Biochemist: The target is glutamyl-tRNA amidotransferase from Candidatus Taylorbacteria, possibly just one domain of it.

Target sequence: MLHQTIKNQIKEALRAKDTLRLDALRGLNALCLNELIAMGSSQEFLPDDKVTPLIKRSIKQRKDSIEQFQKGGREDLAQREQSELVILSSFLPAMISLQEVRLIVRERIATLKSNDSFDPKNSGKIIGMLIKELSGKADGNDVKKAVEEIL

Starting minibinder: SDEELKALIEETKANSREGLEKIFEEQEKHYKFTKKNLEKFKKVLRNEVKDNFELVDENPEFDVASKLELHEAILDIKEEVVAKAEERVAQQ

Structural biologist: The structures are computed rather than measured, as is every verdict on whether a change helps, harms or maintains binding.

Biochemist: What happens with N15→Q and Y31→N in the binder?

Structural biologist: N15, in helix 1, touches target L14 and hydrogen-bonds to R26 through the backbone; Y31, in the loop, lies against target N34 and A38. The pair is predicted to improve binding and becomes the reference. Q15 keeps the old contacts and adds packing and another hydrogen bond with R26, perhaps through its longer reach. N31 hydrogen-bonds to target N34. Either change could be responsible.

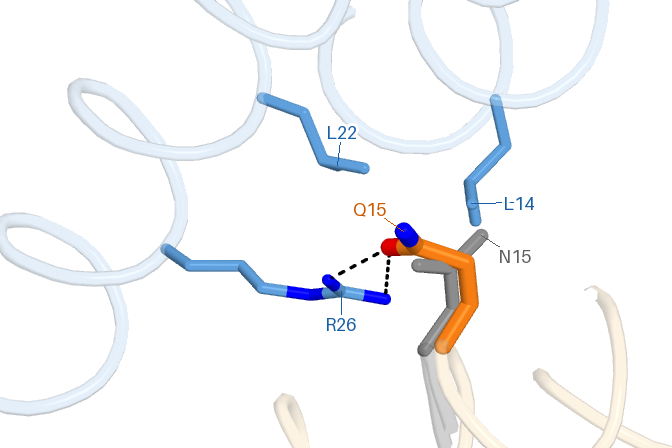
N15→Q near target L14, L22 and R26, with the old side chain gray, the new one orange and target residues blue. These views use one predicted model apiece and draw its polar contacts as dashes; the discussion ignores those that don't recur across predictions.

Biochemist: And G19→N with D51→N?

Structural biologist: G19 grazes target R26, while D51, in helix 2, forms a salt bridge with target K7. Computed binding goes down. N19 settles against R26, but uncharged N51 hardly reaches K7. The lost bridge may be the cost, though replacing glycine could also matter.

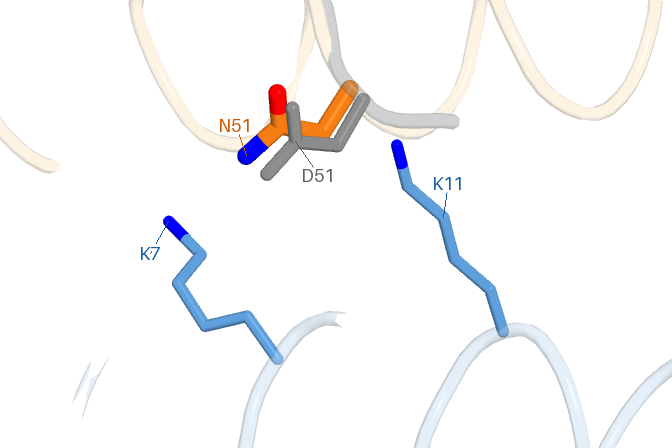
D51→N beside target K7 and K11.

Biochemist: What about F41→L alone?

Structural biologist: F41, in helix 2, rests against target I37. The change is predicted to be neutral, so the reference stays. Leucine covers the same residue, suggesting that this hydrophobic contact needs no aromatic ring.

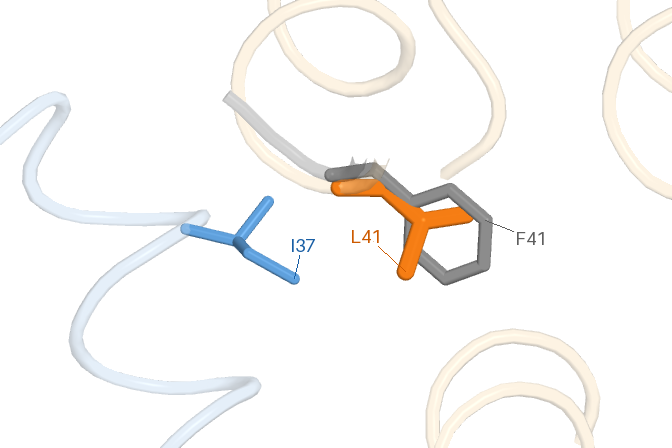
F41→L next to target I37.

Biochemist: How does Q27→V fare?

Structural biologist: Q27, in helix 1, also leans on target I37. This variant is more likely to bind, by the model, and is the new reference. Valine sits against target N34 instead, and binder E26 gains contact with target L31. A compact nonpolar side chain probably lets the helices nest better.

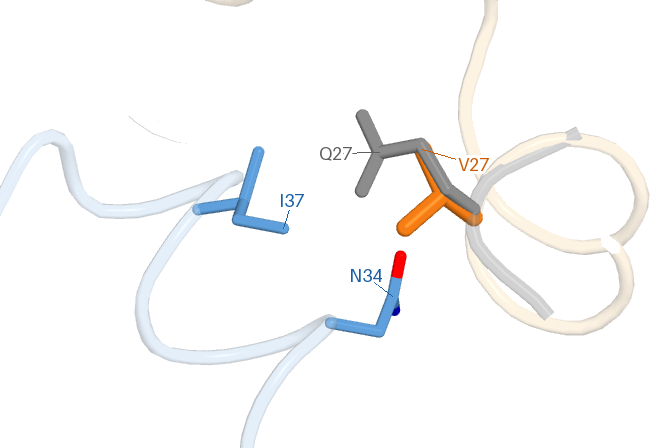
Q27→V with target N34 and I37.

Biochemist: Suppose that position then takes V27→S.

Structural biologist: That replaces the valine lying against target N34, and it is predicted to impair binding. Serine makes hydrogen bonds with N34, but these apparently do not repay the loss of valine's nonpolar surface.

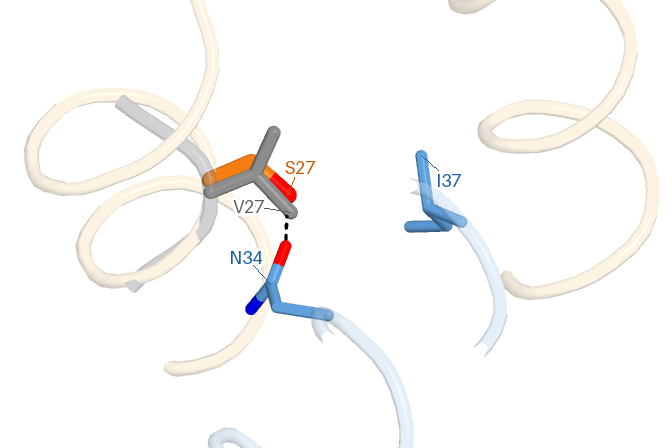
V27→S with target N34 and I37.

Biochemist: What do L8→V and E26→N do together?

Structural biologist: Both lie in helix 1, where L8 brushes target K17 and E26 contacts target A30 and L31. The combination is predicted to be deleterious. V8 has no lasting contact with the target, and N26 keeps only A30. Uncovering L31 may hurt, as might valine's weaker helix preference.

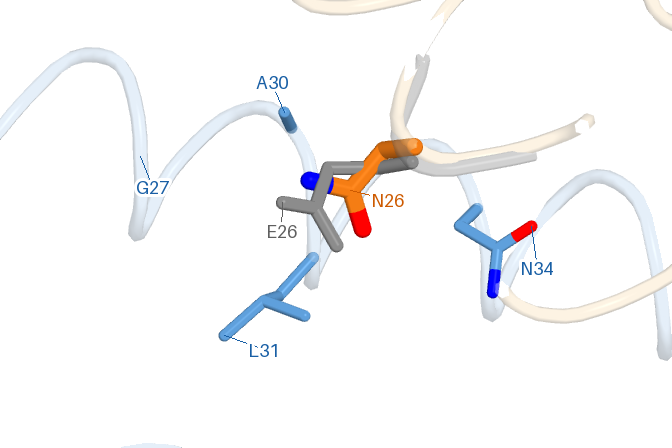
E26→N among target G27, A30, L31 and N34.

Biochemist: And I23→W with K40→R?

Structural biologist: I23, in helix 1, meets target A30 and L33. K40, in helix 2, lies along target L36 and I37 and hydrogen-bonds to the backbone of S41 and Q43. Computed binding falls. W23 adds contact with I37, while R40 shifts toward target I37 and G40, giving up the loop hydrogen bonds. Binder V27 also loses target N34, so the larger side chains may disturb the fit.

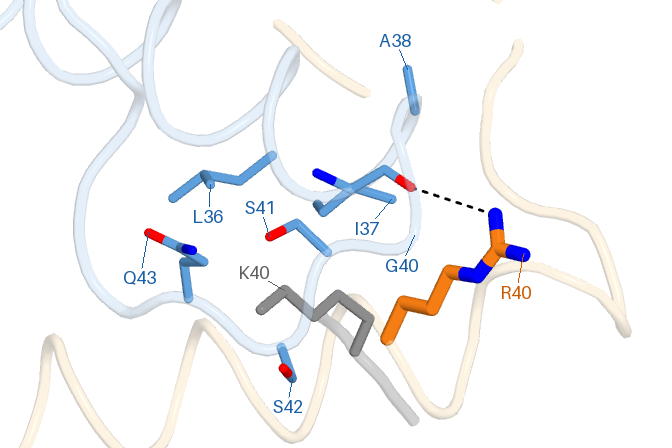
K40→R near target L36, I37, A38, G40, S41, S42 and Q43.

Biochemist: What comes of N31→F?

Structural biologist: Binder N31 supplies a hydrogen bond to target N34. With phenylalanine the design is less likely to bind, by the model. The ring reaches target I37 and A38, but the hydrogen bond disappears, and binder N37 and K40 lose contact with target I37 and L36, respectively. This loop position seems to prefer a small polar residue to a ring.

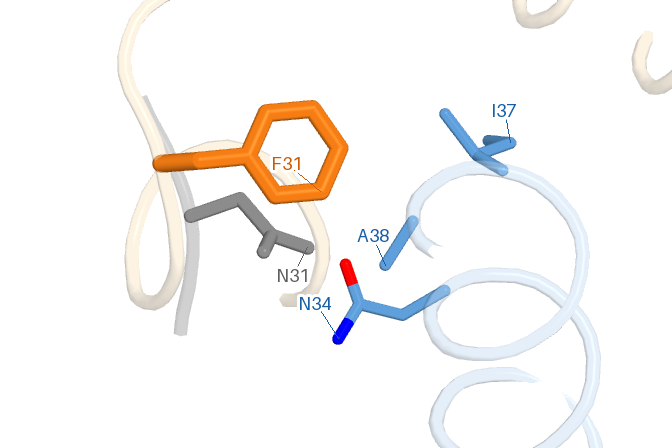
N31→F beside target N34, I37 and A38.

Biochemist: How about L8→I with K22→A?

Structural biologist: L8 only skims target K17, and K22, also in helix 1, lightly touches target R26, G27 and A30. Computed binding holds steady, and the reference is retained. I8 makes no persistent contact and A22 just grazes A30, so both positions look peripheral.

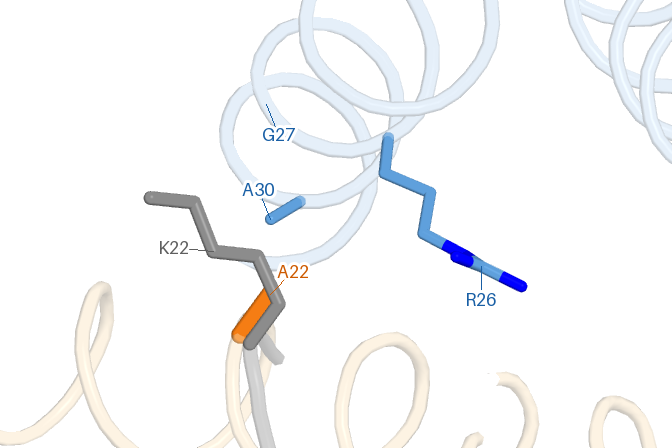
K22→A near target R26, G27 and A30.

Biochemist: What if G19→E accompanies V27→R?

Structural biologist: G19 sits at the edge of target R26, and V27 against target N34. This is predicted to impair binding severely. E19 touches R26 without forming a salt bridge, and R27 contacts target N34 and I37. Meanwhile, binder E18 loses its bridge to R26, and binder N31 its hydrogen bond to N34. Arginine may be too bulky for valine's place, though E19 could share the blame.

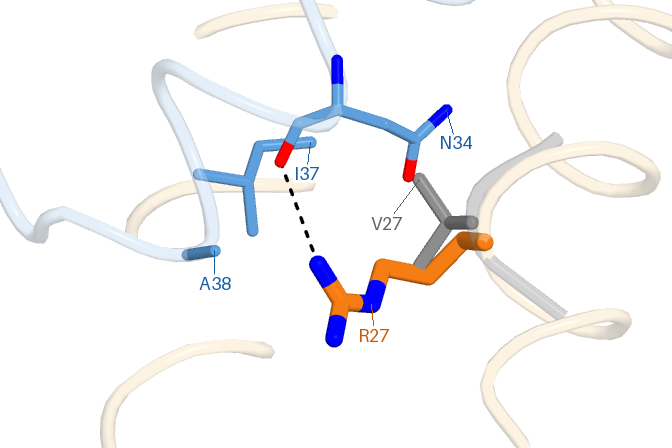
V27→R with target N34, I37 and A38.

Biochemist: And E48→W with D51→Y, in helix 2?

Structural biologist: Both acids form salt bridges with target K7; E48 also touches target L33, and D51 target K11. The variant is predicted to be deleterious. W48 finds no stable partner, while Y51 lies against K7 and hydrogen-bonds to its backbone. Both bridges vanish, along with one from binder E54 to K11. These lysines probably favor acidic partners over rings.

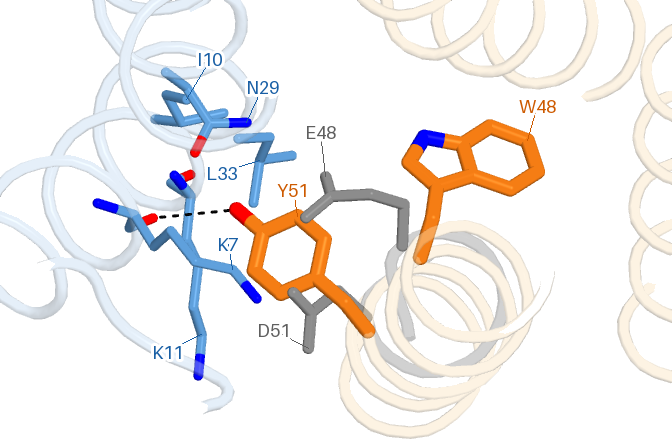
D51→Y and E48→W near target K7, I10, K11, N29 and L33.

Biochemist: What about E26→K with E48→Y?

Structural biologist: E26 covers target A30 and L31; E48 engages target K7 and L33. Computed binding is essentially unchanged, and neither change is kept. K26 preserves both contacts, whereas Y48 only brushes target R26 and N29. The E48 bridge may be dispensable while D51 remains, unless the two changes offset each other.

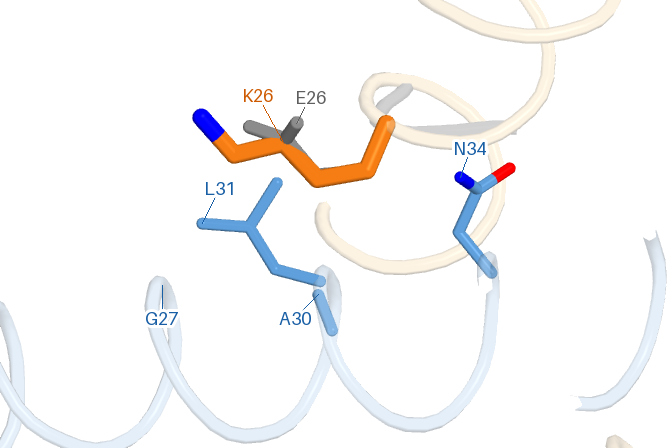
E26→K among target G27, A30, L31 and N34.

Biochemist: And E26→R by itself?

Structural biologist: Starting again from glutamate against target A30 and L31, computed binding goes down. Arginine keeps both contacts. Binder E18 loses its bridge to target R26, but that also happened in the neutral lysine variant, so the contacts do not explain the drop.

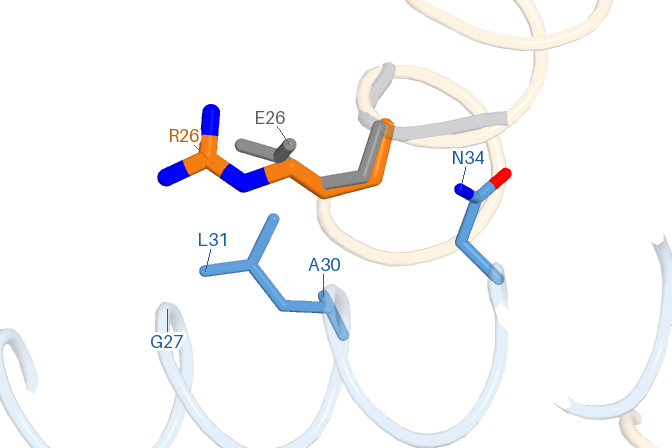
E26→R among target G27, A30, L31 and N34.

Biochemist: How do I23→Y and V44→R fare?

Structural biologist: I23 touches target A30 and L33, and V44, in helix 2, touches target L33 and I37. The design is far less likely to bind, by the model. Y23 trades A30 for I37. R44 leaves its hydrophobic partners for target L36 and the backbone of S41 and Q43, while binder K40 loses L36, I37 and S41. Arginine seems to displace that lysine, although tyrosine may contribute to the decline.

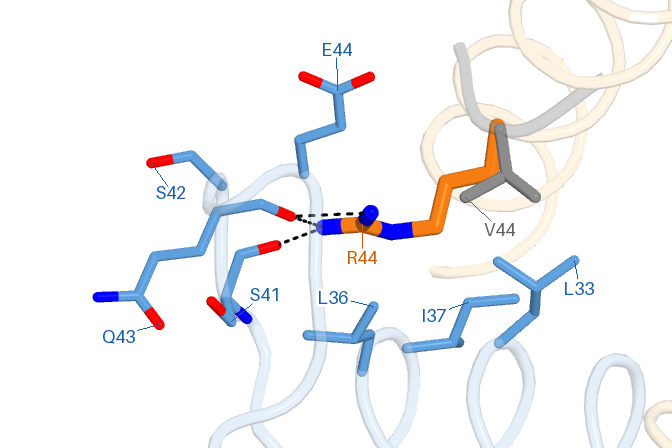
V44→R near target L33, L36, I37, S41, S42, Q43 and E44.

Biochemist: What happens with E26→T and K50→R?

Structural biologist: E26 lies over target A30 and L31, while K50, in helix 2, has no consistent target partner. The pair is predicted to be beneficial and becomes the reference. T26 keeps both contacts, and R50 forms a salt bridge with target E44. Binder H30 and N47 gain contact with target L31 and E44, respectively, though binder E18 loses its bridge to R26. The new charge pair is a plausible reason, but threonine's share cannot be separated.

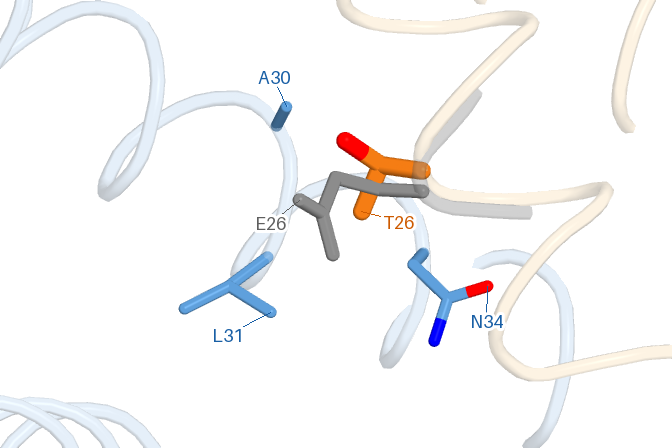
E26→T beside target A30, L31 and N34.

Biochemist: Which design is best overall?

Structural biologist: That one, carrying N15→Q, E26→T, Q27→V, Y31→N and K50→R. It is predicted to bind far better than the start, with a confidently modelled interface.

Final sequence: SDEELKALIEETKAQSREGLEKIFETVEKHNKFTKKNLEKFKKVLRNEVRDNFELVDENPEFDVASKLELHEAILDIKEEVVAKAEERVAQQ

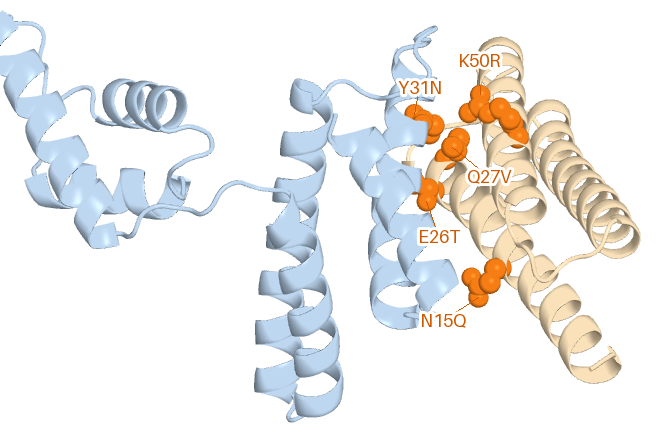
The final complex, with the target pale blue, the binder pale orange and side chains that differ from the start as orange spheres.

Biochemist: So what does this target want from a binder?

Structural biologist: The predictions favor modestly sized side chains along the target helix from A30 to I37: aliphatic I23, V27 and V44, with T26 over target L31 and either phenylalanine or leucine at binder position 41. Around them, they favor hydrogen bonds from binder Q15 to target R26, N31 to target N34, and K40 to the target's loop backbone. Complementary charges complete the interface, with binder D51 facing K7, R50 facing E44, and the untested E11 and E58 facing K17 and R15.

They argue against serine at binder position 27, arginine at 26 and phenylalanine at 31. On the weaker evidence of paired changes, they also disfavor rings at 23, arginine at 27, 40 or 44, and losing the acid at 51.